Researcher: This site on thioredoxin from Sulfolobales mixes an exposed tryptophan and other nonpolar side chains with acidic residues. How does a nanobody cover the greasy parts while satisfying the charges?

The target sequence is: MSEIESLIREVAERLQQKAEEYGKKKEDATLVLTEENFDEVIRNNKLVLVDCWAEWCAPCHLYEPIYKKVAEKYKGKAVFGRLNVDENQKIADKYSVLNIPTTLIFVNGQLVDSLVGAVDEDTLESTINKYLE

The starting nanobody is: EVQLVESGGGLVQPGGSLRLSCAASGFTDDDYDMGWFRQAPGQEREFVAWIDYLDGITYYSDSAKGRFTISRDNAKNTVYLQMNSLKPEDTGVYFCAKKRAGRRYRRLPVSWGQGTQVTVSS

Folding the sequences together gives this model.
Amino acid sequence: MSEIESLIREVAERLQQKAEEYGKKKEDATLVLTEENFDEVIRNNKLVLVDCWAEWCAPCHLYEPIYKKVAEKYKGKAVFGRLNVDENQKIADKYSVLNIPTTLIFVNGQLVDSLVGAVDEDTLESTINKYLE
Amino acid sequence: EVQLVESGGGLVQPGGSLRLSCAASGFTDDDYDMGWFRQAPGQEREFVAWIDYLDGITYYSDSAKGRFTISRDNAKNTVYLQMNSLKPEDTGVYFCAKKRAGRRYRRLPVSWGQGTQVTVSS
């Protein structure tokens, strides 16, 4: 059935296509946070970032691909969550999220930093690196 | 009592153009940010374009940038979406949305219109 040359060619020809499919998987590399799982996620992971967003927020939609790209790059080093503030108002209120997008940064279950606005990739990475050891 | 009324949708061939309009009916507050979202069958509603009331800054999704232009007439509380070079993947129901303007993004209710159908097929 599957010949070695056919599989190798498919992988090679699909390097570009698999990169595109991998890009869609990168879009899913983030964890959806809700009131049901939020506390568990931030307490059980050393470094957690939370992209606070809403459907109506145009800058949030421009920020999302940047956030997801960094999420894939730092996979295994930090957990990247996304929190819809309209659907999870209690969490947004608890952490005083007044502007979106806002990226909350939790270390060992504690909020240690926040980035207000649609920051660029370099700013997001430089902030993450502050909290990695 | 205030409703958003979209118009301008229709059937068009690939490469064609449509201009969508969204006007508030009845009494309305003139300090709203406004924009457009769309939804294809079986998919989540997605962002298309947005315009801020105070500074007029426009935002576009990647799929809209370069092809679509959002504009507004503040005197009429009307927002427009000029759609050029339409593709079959632009097919969907286009919703107008408004949200009270401010210097910070705040969690205030978004108002949605009923939508207007755009169909791009040969």

Modeller: The structures and binding effects here all come from computation, not measurement. Numbering is sequential along each chain, with no antibody scheme.

Researcher: What happens with the binder substitutions tryptophan 50 to phenylalanine in CDR2, plus tyrosine 105 to aspartate and arginine 106 to methionine in CDR3?

Modeller: They are predicted to impair binding severely. Originally Trp50 rests on target Ala58, Tyr105 covers target Trp56 and Ile100, and Arg106 grazes target Trp56 and Leu98. The variant has no reliable pose. Lost aromatic surface and a more negative loop may both contribute.

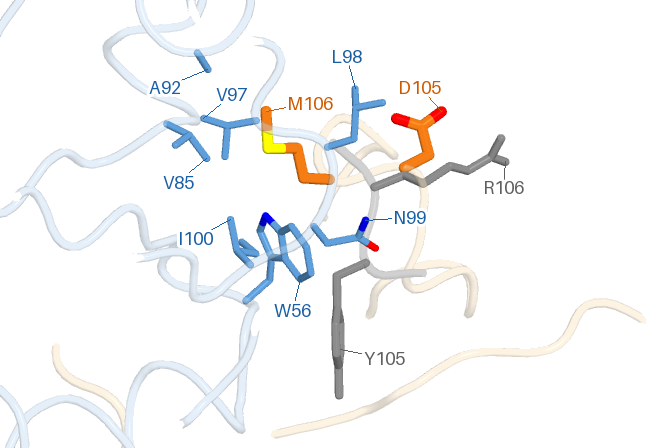
Arginine 106 to methionine and tyrosine 105 to aspartate, with old side chains gray, new ones orange, and target residues including Trp56, Leu98 and Ile100 blue. Throughout, dashed lines are the polar contacts of just the one model drawn; the text follows the consensus of the predictions, so the two can differ.

Researcher: And lysine 99 to phenylalanine with tyrosine 105 to phenylalanine, both in CDR3?

Modeller: That is expected to be a much weaker binder. Both original residues lie against target Trp56, and their replacements cannot be placed confidently. The lysine's charge or flexibility may matter, or the tyrosine's hydroxyl.

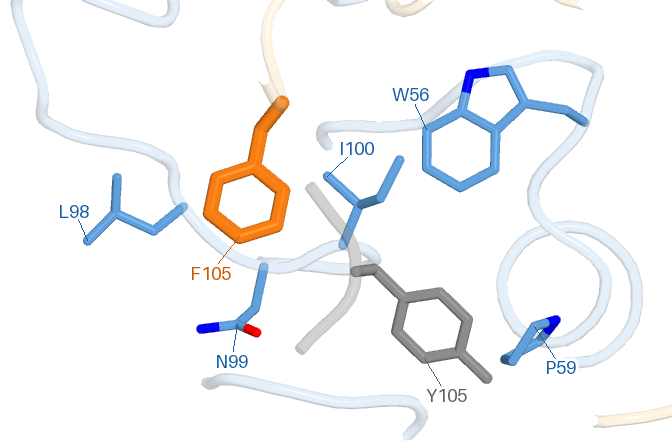
Tyrosine 105 to phenylalanine, overlaid on the baseline pose near target Trp56 and Ile100.

Researcher: What about tyrosine 105 to valine alone?

Modeller: It is predicted to impair binding. The pose is uncertain, but valine is probably too short to span target Trp56 and Ile100 as the ring does.

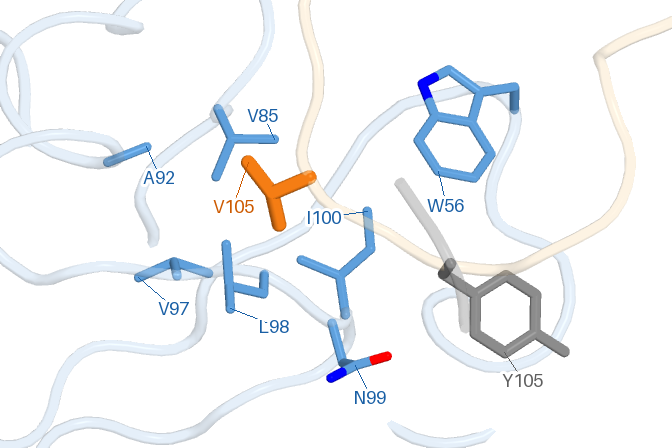
Tyrosine 105 to valine, overlaid on the baseline pose near target Trp56, Leu98 and Ile100.

Researcher: In the same loop, arginine 104 to lysine with arginine 107 to proline?

Modeller: This variant is expected to be a weaker binder. Arg104 has no lasting partner, whereas Arg107 forms a salt bridge with target Asp93. Proline cannot supply that charge and restricts the backbone, a plausible cause, though no dependable pose emerges and neither substitution is isolated.

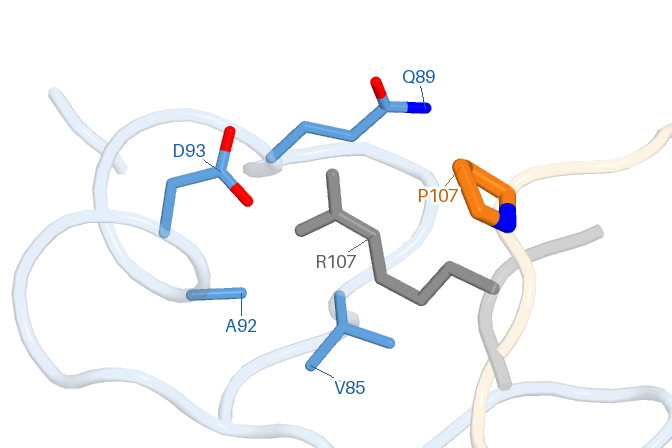
Arginine 107 to proline, near target Gln89, Ala92 and Asp93.

Researcher: How does tryptophan 50 to methionine fare?

Modeller: It is predicted to impair binding sharply, leaving the pose unresolved. A flexible chain presumably replaces the broad ring poorly against target Ala58.

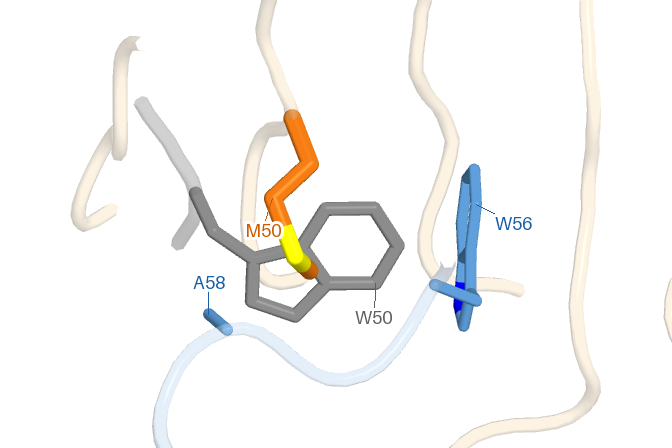
Tryptophan 50 to methionine, beside target Trp56 and Ala58.

Researcher: And arginine 104 to glycine with tyrosine 105 to valine?

Modeller: The pair is predicted to improve binding and becomes the baseline. Gly104 brushes target Leu98 and Asn99, while Val105 gives up the tyrosine's packing and just reaches Leu98. Binder Arg106 now settles against target Val85. Since this valine alone is unfavorable, glycine makes the difference, perhaps by letting the loop rearrange.

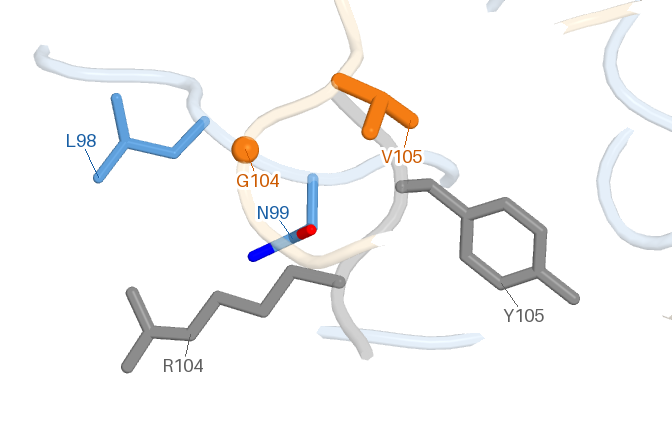
Arginine 104 to glycine and tyrosine 105 to valine near target Leu98 and Asn99, with the old binder overlaid on the new pose.

Researcher: What about the neighboring arginine 103 to glycine?

Modeller: A far weaker binder is expected, with no trustworthy pose. Arg103 only skims target Asn99, so contacts do not explain a loss this large.

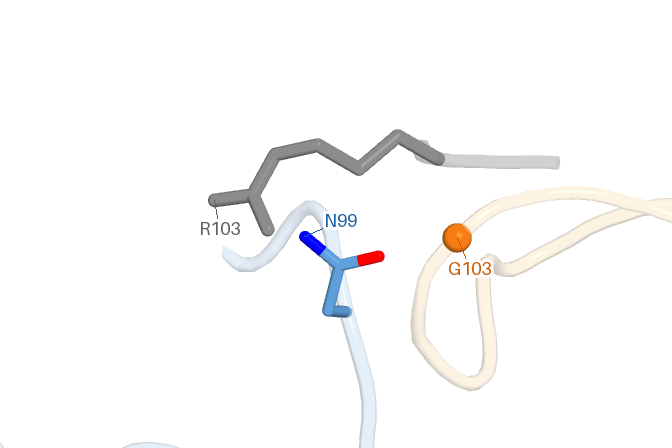
Arginine 103 to glycine, overlaid on the baseline pose beside target Asn99.

Researcher: And arginine 107 to tyrosine?

Modeller: This is expected to be a stronger binder, and it is carried forward. The salt bridge to target Asp93 becomes a hydrogen bond, and the ring leans on target Leu98, apparently serving polar and nonpolar neighbors together. Binder Val105 also gains packing against target Asn99, and binder Arg106 a backbone hydrogen bond with Leu98.

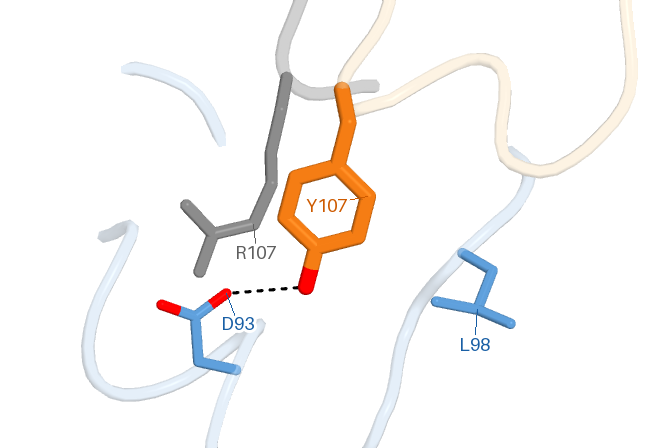
Arginine 107 to tyrosine, with target Asp93 and Leu98.

Researcher: What of tyrosine 59 to tryptophan in CDR2, with valine 105 to tyrosine?

Modeller: Together they are predicted to impair binding greatly. Tyr59 fits against target Ala58, Pro59 and Leu62. Val105 contacts target Trp56 and Asn99, and its backbone hydrogen-bonds to that of Leu98. Either larger ring might crowd its neighbors, but the new arrangement is uncertain.

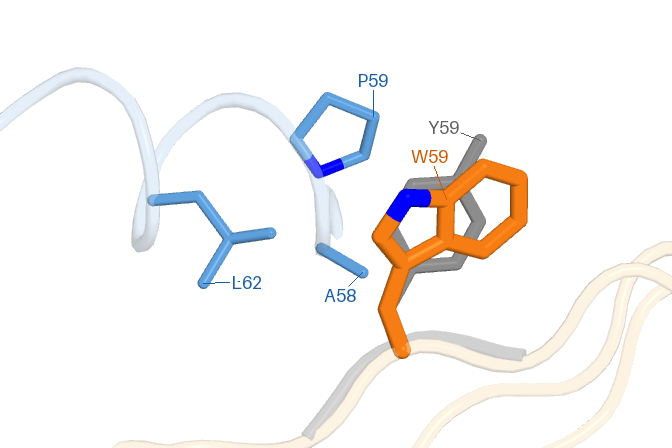
Tyrosine 59 to tryptophan, overlaid on the baseline pose by target Ala58, Pro59 and Leu62.

Researcher: And valine 105 to histidine?

Modeller: That is expected to be a much weaker binder, and it has no clear pose. In this version of the loop, a polar ring may disturb the valine's fit against target Trp56 and Asn99.

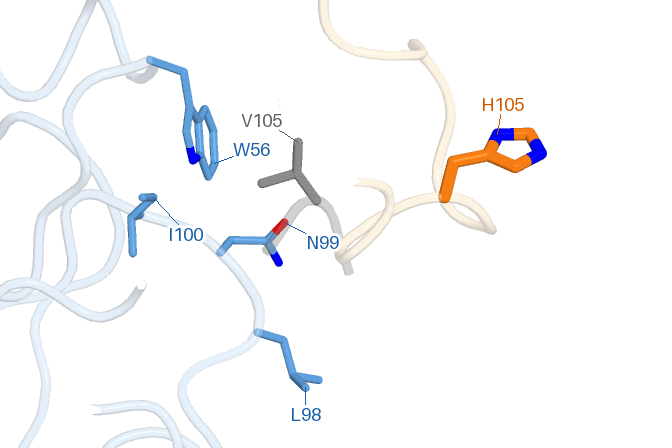
Valine 105 to histidine, overlaid on the baseline pose near target Trp56, Leu98 and Asn99.

Researcher: How about tryptophan 50 to tyrosine with arginine 103 to leucine?

Modeller: These are predicted to impair binding heavily, with no credible placement. A smaller ring may cover target Ala58 less well. Arg103 has no persistent contact in this baseline, yet the glycine result suggests that replacing it could also matter.

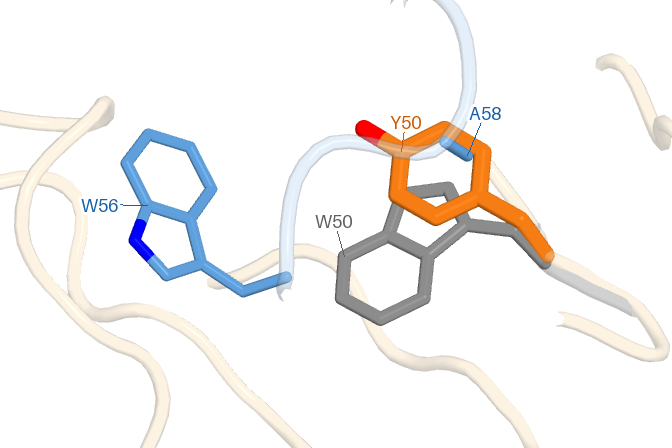
Tryptophan 50 to tyrosine, overlaid on the baseline pose beside target Trp56 and Ala58.

Researcher: What does arginine 106 to tyrosine do?

Modeller: A far weaker binder is expected. By now Arg106 lies along target Val85, Ala92, Val97 and Leu98, pairs its charge with Asp93, and hydrogen-bonds to the backbones of Val97 and Leu98. Tyrosine's position is unresolved, but it probably cannot match that combination of reach, charge and hydrogen bonding.

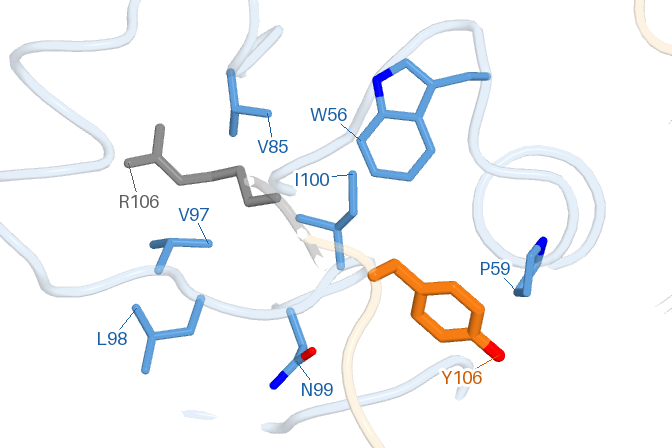
Arginine 106 to tyrosine, overlaid on the baseline pose near target Val85, Val97 and Leu98.

Researcher: And tryptophan 50 to methionine, lysine 99 to histidine and arginine 103 to lysine together?

Modeller: They are predicted to impair binding severely, and no reliable pose remains. Packing by Trp50 on target Ala58 and by Lys99 on target Trp56 is at stake. The methionine, unfavorable alone in the starting design, may be enough.

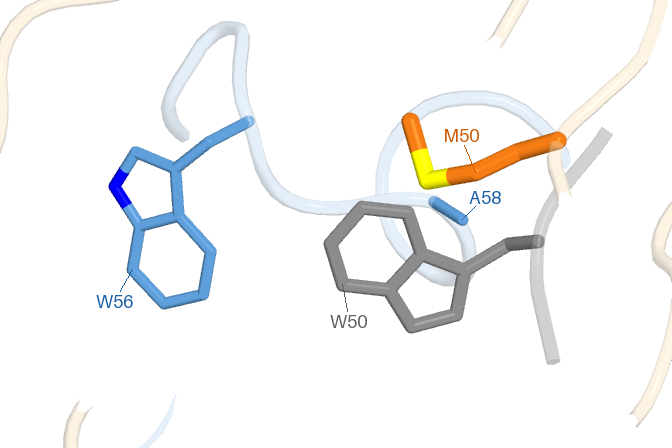
Tryptophan 50 to methionine, with target Trp56 and Ala58.

Researcher: What about threonine 58 to isoleucine in CDR2, with valine 105 to histidine and tyrosine 107 to arginine?

Modeller: This combination is predicted to improve binding and becomes the baseline. Binder position 58 makes no stable contact before or after. His105 only grazes target Trp56, Leu98 and Asn99, Arg107 regains its salt bridge with target Asp93, and binder Gly104 gains a backbone hydrogen bond with target Ile100. Histidine alone is unfavorable and arginine reverses an earlier gain, so the substitutions seem to depend on each other, and none can take sole credit.

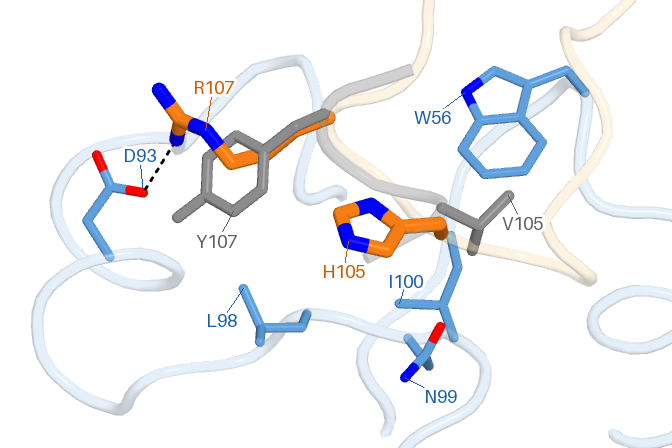
Valine 105 to histidine and tyrosine 107 to arginine, near target Trp56, Asp93, Leu98 and Ile100.

Researcher: And lysine 99 to valine?

Modeller: It is expected to be a much weaker binder. Although the pose is uncertain, short, branched valine probably cannot lie along target Trp56 as lysine does.

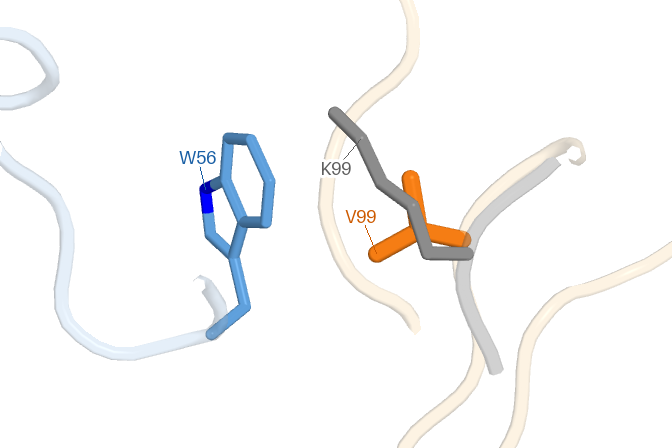
Lysine 99 to valine, overlaid on the baseline pose beside target Trp56.

Researcher: Which design is best overall?

Modeller: The one carrying threonine 58 to isoleucine, arginine 104 to glycine and tyrosine 105 to histidine. It is expected to be a far stronger binder than the start, with moderate confidence in its modelled interface.

Its sequence is: EVQLVESGGGLVQPGGSLRLSCAASGFTDDDYDMGWFRQAPGQEREFVAWIDYLDGIIYYSDSAKGRFTISRDNAKNTVYLQMNSLKPEDTGVYFCAKKRAGRGHRRLPVSWGQGTQVTVSS

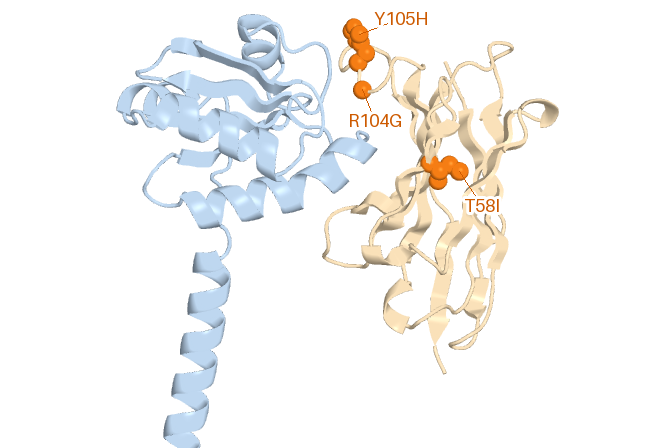
The final complex, with the target pale blue, the binder pale orange, and side chains that differ from the start as orange spheres.

Researcher: So what does this target want from a binder?

Modeller: The predictions favor surrounding target Trp56 with the binder's Phe37, Val110, Trp112 and long Lys99 side chain. Binder aromatics Phe47, Trp50 and Tyr59 cover the helix around target Ala58. Arginines meet the acids: Arg45 at target Glu55, and Arg106 and Arg107 at target Asp93, where Tyr107 can also serve. Binder Gly104 and Arg106 pair with the target backbone at Ile100 and Leu98, while the preferred residue at 105 depends on the surrounding sequence. The predictions argue against shrinking Trp50 or replacing Lys99, Arg106 or even Arg103, despite its scant contact.